# Side-chain requirements of a minibinder against a DUF6508 domain protein

The target is a DUF6508 domain-containing protein from Methanomicrobiaceae, and the sequence used may represent a single domain of it. Its binding site is largely helical and combines aromatic and aliphatic side chains with acidic and basic ones.

Target sequence: MHRESEIPTPENFEAVLAYRGQLDGAAILKGYEEEIRETGTCPPVNEFIRMLYDNNWLINTRWQGWADETTGYFEKPSLLCVAETETIRRILTVHVRIDRMMPGEIADIIKKGYMLSIVNRIEEIYDI

Starting sequence of the 64-residue minibinder: SLRETLDAVRIEKEEHQAAYRVFKAKMEIDNDTDGVFQQFARDVGARIDYLAAAQQALERALGV

The two are predicted to dock like this:
């Protein structure tokens, strides 16, 4: 049932953590810099986004109420150290939904190292 | 139905407004030196204006 799968499972954690190496130093973007600049698109990033959908990291509800929360973590990434799983799911959802409206949002936060910071927090939660 | 259309318009307007707030905050942190925020603001702002006008017209048609 979709309600029973709304909380990420151990498999869902492992799927996102498998991307950490590709997010480090923005390796996932290598070779696509011009395409990103021109169109915002990057096929490997689209695969990462699909993984987030397929592994219960995105919440399929109205997301616009989470804009201020999302901004707060982006402005001060050190706050991620106290972010819980549902907080992570909300901020990921906002960024993915903005990427749908303005292609390149996810690539940008990967380039800036912010997505890696999020995934590192996911690892901290999982290791507990 | 007109009511369903009004609901969809309201939701889309709120989504664009939320996206605008997030993107504006990001560009202020990163300093928008190449006009990326200006282009985003024009596109999203125009859509918000369109949706606001559509909302008003639908509200008049429905008597709200």
């Amino acid at each position: 049932m979709h309600r029973e799968s709304e909380i990420p499972t151990p498999e869902n954690f492992e799927a996102v953590l498998a991307y950490r190496g590709q997010l480090d130093g923005a390796a996932i973007l290598k070779g696509y810099e011009e395409e990103i600049r021109e169109t915002g698109t990057c096929p490997p990033v689209n695969e990462f986004i699909r993984m987030l959908y397929d592994n219960n990291w995105l919440i399929n509800t109205r997301w616009q109420g989470w804009a201020d929360e999302t901004t707060g973590y982006f402005e001060k990434p050190s706050l991620l150290c106290v972010a819980e799983t549902e907080t992570i799911r909300r901020i990921l959802t906002v960024h993915v939904r903005i990427d749908r409206m303005m292609p390149g949002e996810i690539a940008d936060i990967i380039k800036k190292g912010y997505m890696l910071s999020i995934v590192n927090r996911i690892e901290e939660i999982y290791d507990i | 139905s007109l009511r369903e259309t009004l609901d969809a318009v309201r939701i889309e307007k709120e989504e664009h407004q939320a996206a605008y707030r997030v993107f504006k905050a990001k560009m202020e942190i990163d300093n928008d030196t190449d006009g990326v925020f200006q282009q985003f603001a024009r596109d999203v702002g125009a859509r918000i204006d369109y949706l606001a006008a559509a909302q008003q017209a639908l509200e008049r048609a429905l008597g709200v």

None of these binders has been made or assayed, and all structures and binding effects are computed predictions.

In the starting model, the binder's first helix runs from target Arg62 and Trp63, past Ile98, to Phe74 and Lys112, while its second helix meets target Met102. Throughout, residues numbered 44 or below belong to the binder and those numbered 62 or above to the target. Each trial is compared with the parent sequence, the best design up to that point, and mutations are carried forward only where stated.

## Trial 1. Positions 22, 32 and 40

The binder receives isoleucine in place of Val22, serine in place of Asp32 and glutamate in place of Phe40. Val22 rests against target Ala67 and Ile98, Phe40 lies on Met102, and Asp32 has no stable partner. With these mutations, affinity will probably stay about level. Ile22 keeps Ile98 and exchanges Ala67 for Thr70 and Thr71, whereas Glu40 only grazes Met102, so gains and losses may cancel.

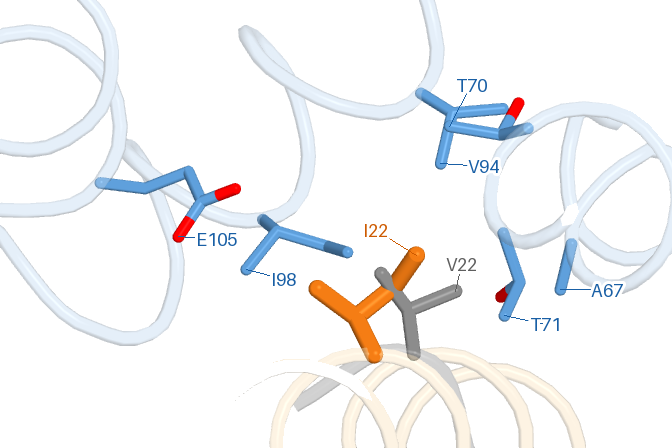
Isoleucine (orange) in place of Val22 (gray), with target residues in blue, including Ala67, Thr70, Thr71 and Ile98. Throughout, dashed lines are the polar contacts of just the one model drawn; the text follows the consensus of the predictions, so the two can differ.

## Trial 2. Position 30

Phenylalanine is put in place of Asp30, which forms a salt bridge with target Lys112 but lies near the like-charged Asp108. In this variant, the binder's predicted hold is essentially unchanged. The ring lies against Phe74 and Lys112, and this packing may offset the lost salt bridge.

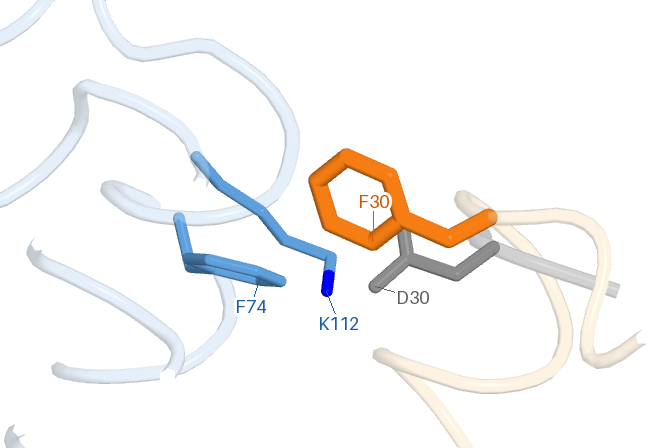
Phenylalanine in place of Asp30, beside target Phe74 and Lys112.

## Trial 3. Positions 11, 14 and 21

The first helix takes methionine in place of Ile11, alanine in place of Glu14 and proline in place of Arg21. Ile11 scarcely reaches the target, Glu14 pairs with Arg62 and hydrogen-bonds to Gln64, and Arg21 pairs with Asp68. If these are introduced, the computed verdict is severe impairment. No reliable binding arrangement emerges. Lost charge pairs and a helix distorted by proline are both plausible causes.

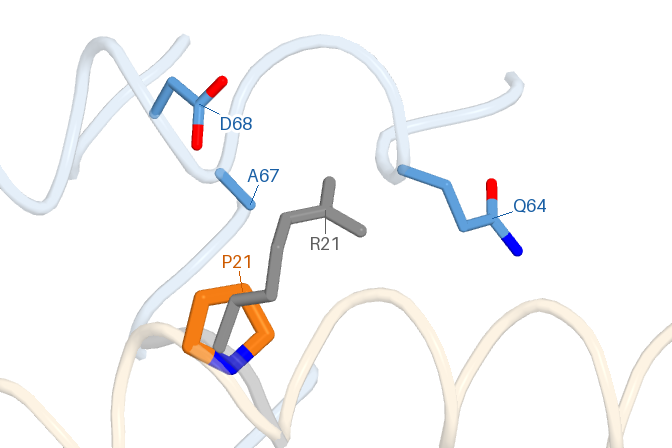
Proline in place of Arg21, near target Gln64, Ala67 and Asp68.

## Trial 4. Position 41

Leucine is put in place of Ala41, a second-helix residue with no lasting target contact. With this mutation, affinity is expected to rise greatly, and the variant becomes the parent sequence. Leu41 merely brushes target Met102, but binder Phe23 now meets Glu105, Lys26 meets Ile109, and Asp30 meets Phe74. The benefit may be indirect, with the larger hydrophobic side chain adjusting how the binder's helices sit together.

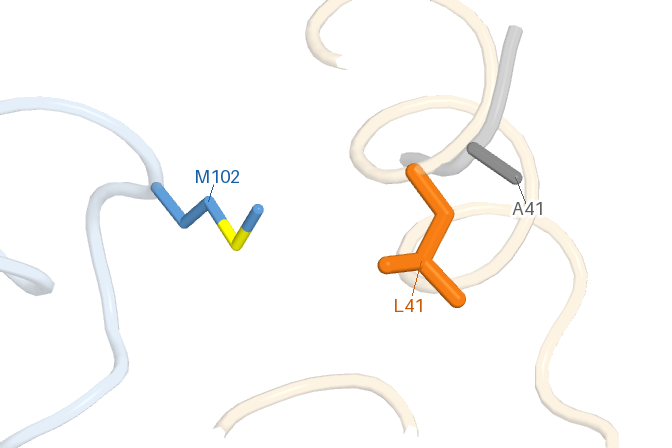
Leucine in place of Ala41, with target Met102.

## Trial 5. Position 18

Tryptophan is put in place of Ala18, whose methyl group sits against target Trp63 and Gln64. In this variant, the modelled hold is far weaker. The binder cannot be placed with confidence, probably because an indole ring does not fit where the helix approaches the target so closely.

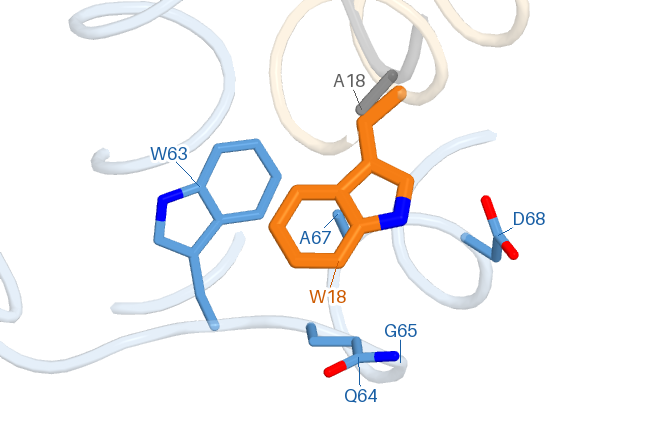
Tryptophan in place of Ala18, with target Trp63, Gln64 and their neighbours.

## Trial 6. Position 29

This trial has phenylalanine in place of Ile29, which contacts target Phe74 and Glu75. If it is introduced, the predicted result is a large impairment. Phe29 keeps both partners, but neighbouring Asp30 loses its packing against Phe74 and Lys112, and Lys26 leaves Ile109. The bulkier ring may displace this end of the helix.

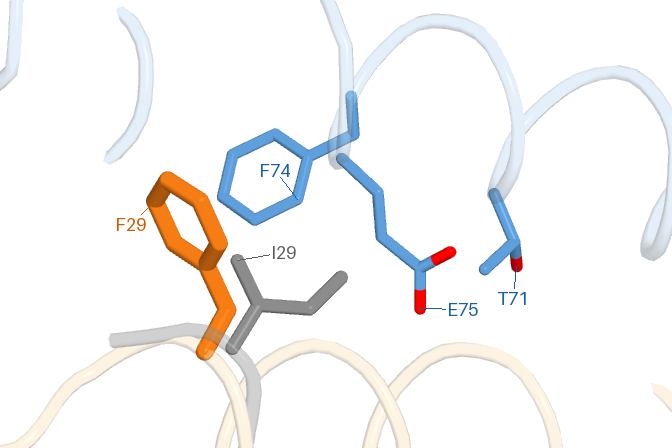
Phenylalanine in place of Ile29, beside target Thr71, Phe74 and Glu75.

## Trial 7. Positions 16, 23 and 37

The mutations are serine in place of His16, asparagine in place of Phe23 and alanine in place of Phe37. His16 touches target Met101, Phe23 touches Met102 and Glu105, and Phe37 touches Asp108. In this event, affinity will probably fall sharply. The model gives no dependable complex. Removing three rings plausibly strips away packing surface, although their separate contributions are unresolved.

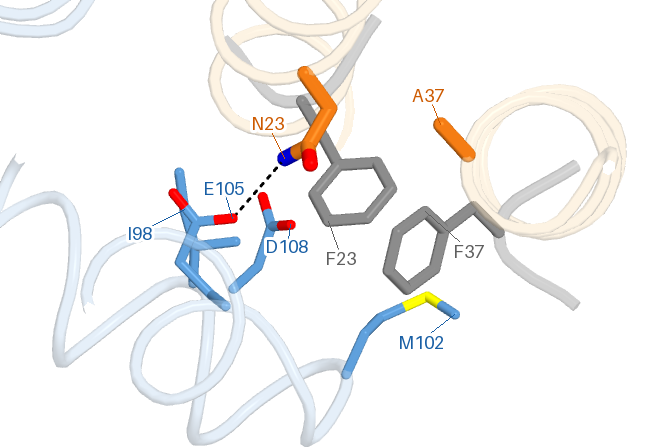
Asparagine in place of Phe23 and alanine in place of Phe37, with target Ile98, Met102, Glu105 and Asp108.

## Trial 8. Position 44

Glycine is put in place of Val44, which lies against target Met102. In this variant, the computed hold is much weaker. Gly44 makes no stable contact, and binder Phe40 also loses Met102. Glycine probably uncovers the methionine and may loosen the second helix as well.

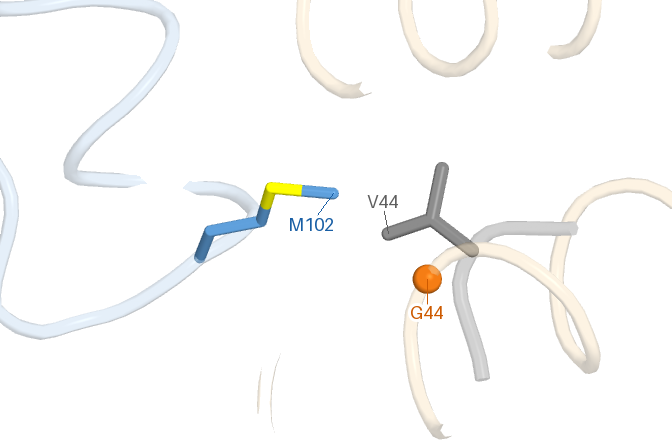
Glycine in place of Val44, with target Met102.

## Trial 9. Position 40

The binder takes isoleucine in place of Phe40, which in this parent covers target Met102 and Pro103. If it is introduced, the predicted verdict is marked impairment. Ile40 retains only Met102, and binder Glu14 loses its hydrogen bond to Gln64. A shorter, branched side chain may be unable to span this target loop.

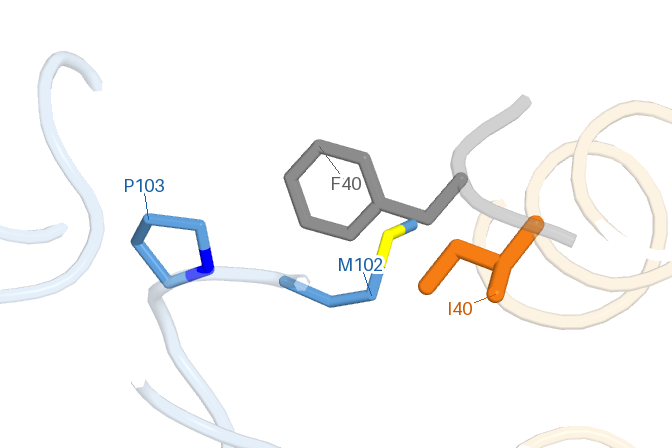
Isoleucine in place of Phe40, beside target Met102 and Pro103.

## Trial 10. Position 32

Serine in place of Asp32 now appears alone. In this parent, the loop aspartate forms a salt bridge with target Lys112, close to Asp108. With the mutation, affinity will probably decrease. Ser32 finds no steady partner, so the lost bridge is a likely cause. The starting design lacks that bridge, which may explain why serine was tolerated in trial 1.

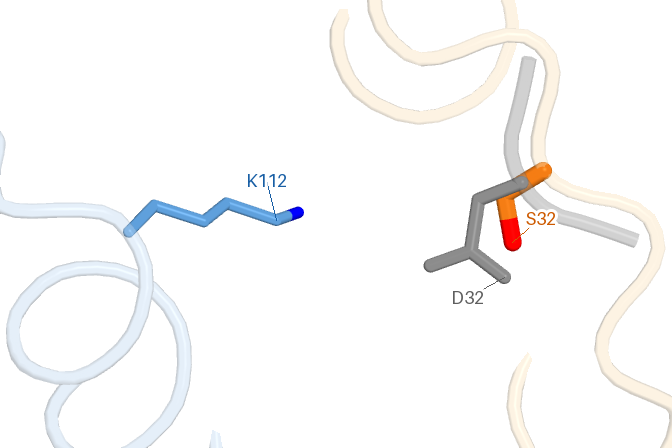
Serine in place of Asp32, with target Lys112.

## Trial 11. Position 37

Leucine is put in place of Phe37, which leans on target Asp108. In this variant, the predicted hold is far weaker. Leu37 contacts Met102 instead, while binder Lys26 loses its packing against Glu105 and Ile109. The position may need a side chain long enough to reach Asp108.

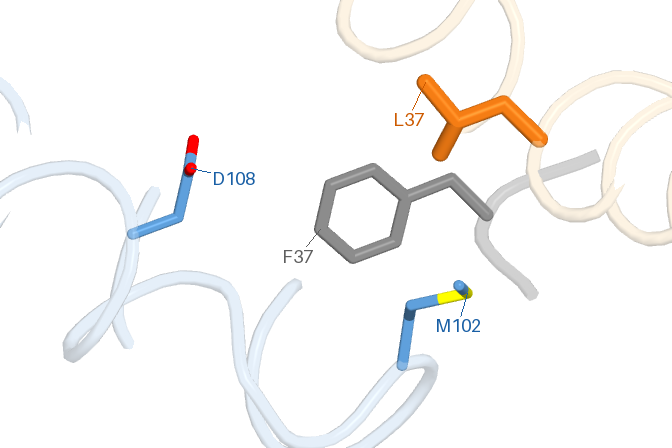
Leucine in place of Phe37, with target Met102 and Asp108.

## Trial 12. Position 29

This trial has leucine in place of Ile29, the partner of target Phe74 and Glu75. If it is introduced, binding is computed to suffer greatly. Leu29 keeps both contacts, yet Lys26 again leaves Ile109 and Asp30 leaves Phe74. Because leucine and isoleucine are isomers, shape appears to matter here beyond size alone.

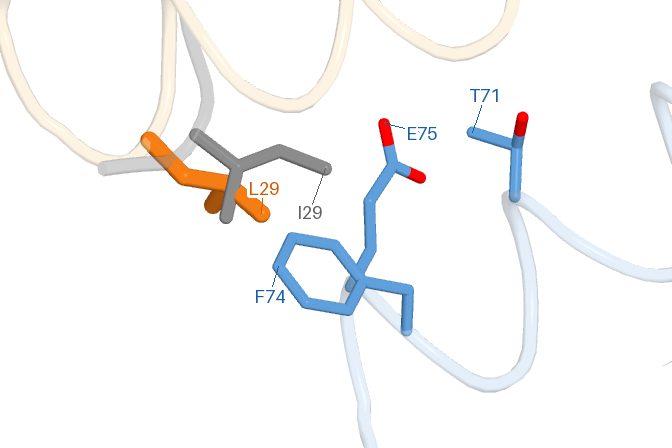
Leucine in place of Ile29, beside target Thr71, Phe74 and Glu75.

## Trial 13. Position 23

Glycine is put in place of Phe23, which contacts target Met102 and Glu105. With this mutation, affinity is expected to drop steeply. Gly23 hardly reaches Met102, and the salt bridge from binder Asp32 to Lys112 disappears, as does the hydrogen bond from Glu15 to Trp63. In this parent, the ring seems to steady contacts well beyond its own.

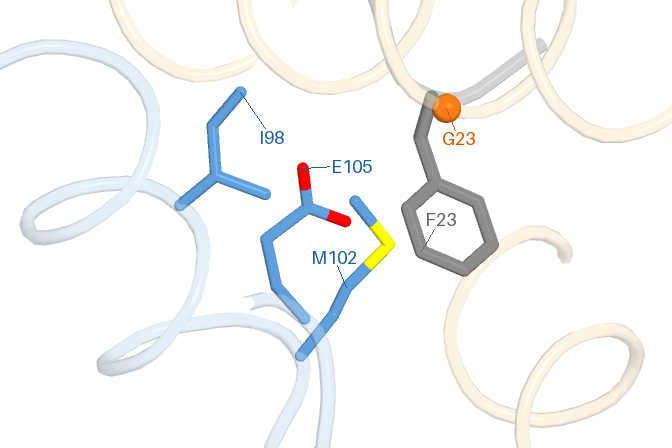
Glycine in place of Phe23, with target Ile98, Met102 and Glu105.

## Trial 14. Positions 16, 37 and 40

The binder receives tyrosine in place of His16, lysine in place of Phe37 and glutamine in place of Phe40. His16 touches target Met101, Phe37 touches Asp108, and Phe40 covers Met102 and Pro103. In this variant, the predicted hold is stronger, and all three mutations enter the parent sequence.

Tyr16 stays on Met101, and Lys37 forms a salt bridge with Asp108 despite the nearby Lys112. Gln40 keeps Met102 and hydrogen-bonds to the backbone of Pro103. Polar partners probably suit the target's carboxylate and backbone better than phenyl rings do, but no single mutation can be credited.

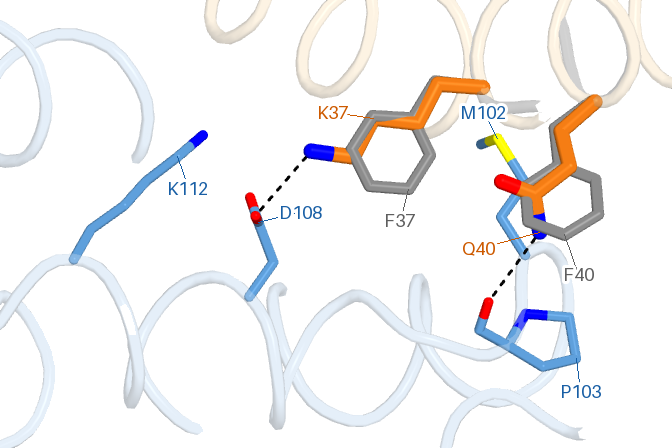
Glutamine in place of Phe40 and lysine in place of Phe37, with target Met102, Pro103, Asp108 and Lys112.

## Trial 15. Position 22

Phenylalanine is put in place of Val22, which rests on target Ala67 and Ile98. If it is introduced, the computed verdict is impairment. Phe22 spreads across Thr70, Thr71, Val94, His95 and Ile98, but binder Lys26 loses His95 and Gln40 loses Met102. The ring may claim space at the expense of other contacts.

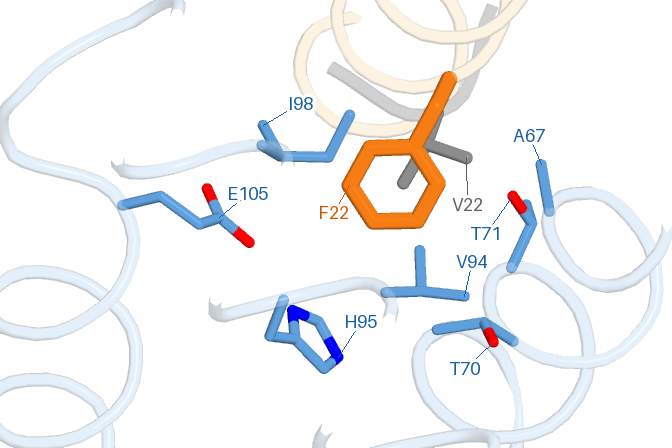
Phenylalanine in place of Val22, among target residues including Thr70, Thr71, Val94, His95 and Ile98.

## Trial 16. Positions 14, 16 and 25

The mutations are histidine in place of Glu14, phenylalanine in place of Tyr16 and proline in place of Ala25. Glu14 engages target Arg62 and Gln64, Tyr16 lies on Met101, and Ala25 skims Thr71. In this event, affinity will probably decrease greatly. The binder's placement becomes uncertain. As in trial 3, loss of Glu14 coincides with a proline inside the helix, and either could be responsible.

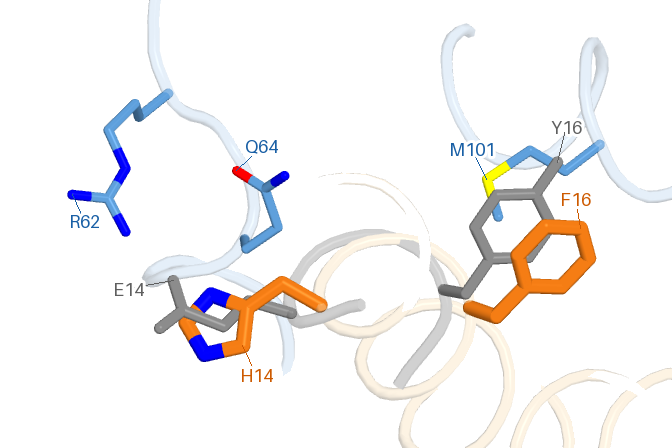
Histidine in place of Glu14 and phenylalanine in place of Tyr16, with target Arg62, Gln64 and Met101.

## Trial 17. Position 19

Glutamine is put in place of Ala19, which lightly touches target Trp63, Ile98, Met101 and Met102. In this variant, the modelled hold is much weaker. Gln19 settles against Met101, while binder Lys37 loses its salt bridge and Lys26 and Asp30 lose His95 and Phe74, respectively. A longer polar side chain in this hydrophobic recess probably shifts the whole binder.

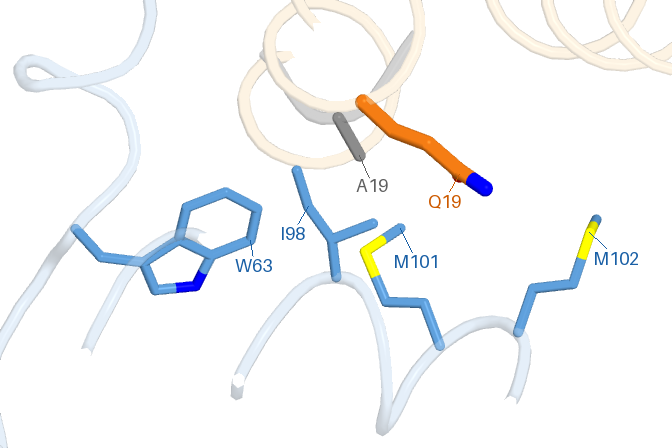
Glutamine in place of Ala19, with target Trp63, Ile98, Met101 and Met102.

## Trial 18. Position 23

Glycine in place of Phe23 recurs, in a parent where the ring contacts only target Met102. If it is introduced here, the prediction is little or no change. Gly23 has no stable partner, and binder Lys26 loses His95. The contrast with trial 13 suggests that the mutations of trial 14 reduce the binder's dependence on this ring.

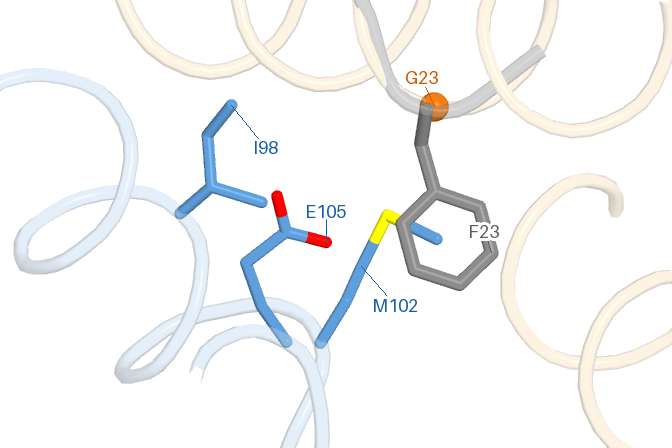
Glycine in place of Phe23, near target Ile98, Met102 and Glu105.

## Trial 19. Positions 16, 25 and 26

The binder takes arginine in place of Tyr16, serine in place of Ala25 and tyrosine in place of Lys26. Tyr16 lies on target Met101 and Ala25 skims Thr71, while Lys26 runs along Phe74 and His95 and forms salt bridges with Glu105 and Asp108. With these mutations, affinity will probably decrease. Arg16 keeps Met101, Ser25 has no lasting contact, and Tyr26 meets Thr71, Phe74, His95, Ile98 and Glu105. Broader packing may fail to repay the lost salt bridges, although that effect is not isolated.

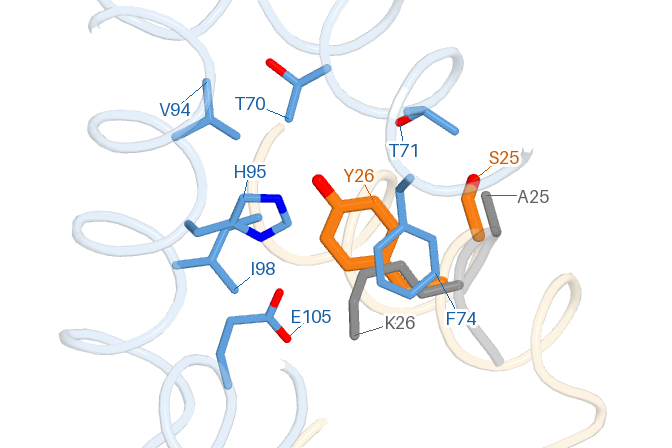
Tyrosine in place of Lys26 and serine in place of Ala25, with target residues including Thr71, Phe74, His95 and Glu105.

## The resulting design and the target's preferences

The best design overall is that of trial 14, which is predicted to bind far better than the starting sequence. It carries tyrosine in place of His16, lysine in place of Phe37, glutamine in place of Phe40 and leucine in place of Ala41.

Final sequence: SLRETLDAVRIEKEEYQAAYRVFKAKMEIDNDTDGVKQQQLRDVGARIDYLAAAQQALERALGV

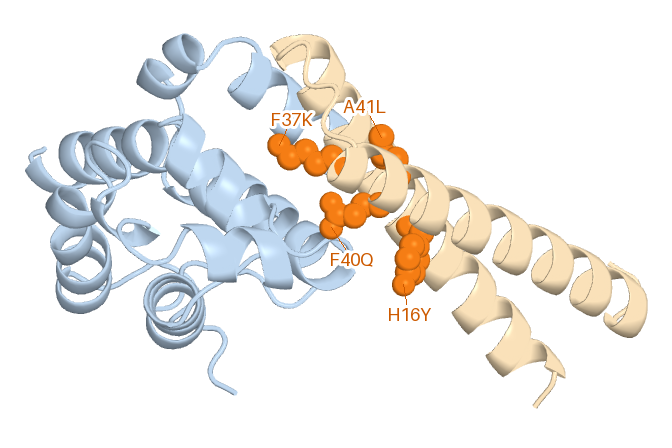
The final complex, with the target in pale blue, the binder in pale orange and the side chains that differ from the start as orange spheres.

The predictions favor a first helix whose charges complement the target's: Glu14 opposite Arg62, Glu15 opposite Arg97, Arg21 opposite Asp68, and Lys26 opposite Glu105 and Asp108. These pairs appear in the model, although none is varied alone. Among them, close fit seems to count most, with alanine at positions 18 and 19, a compact branched residue at 22 and isoleucine at 29. Tyr16 covers target Met101, and position 30 accepts either aspartate or phenylalanine.

On the second helix, the predictions favor leucine at 41, the only mutation that helps on its own, and valine at 44 against target Met102. Lysine at 37 and glutamine at 40, favored jointly with Tyr16, supply polar partners for Asp108 and the Pro103 backbone.

They disfavor larger residues at 18 and 19, phenylalanine at 22 or 29, leucine at 29 or 37, isoleucine at 40, glycine at 44 and, probably, proline within the first helix. The value of binder Phe23, and perhaps of Asp32, depends on the surrounding sequence, so each is best reassessed whenever the parent changes.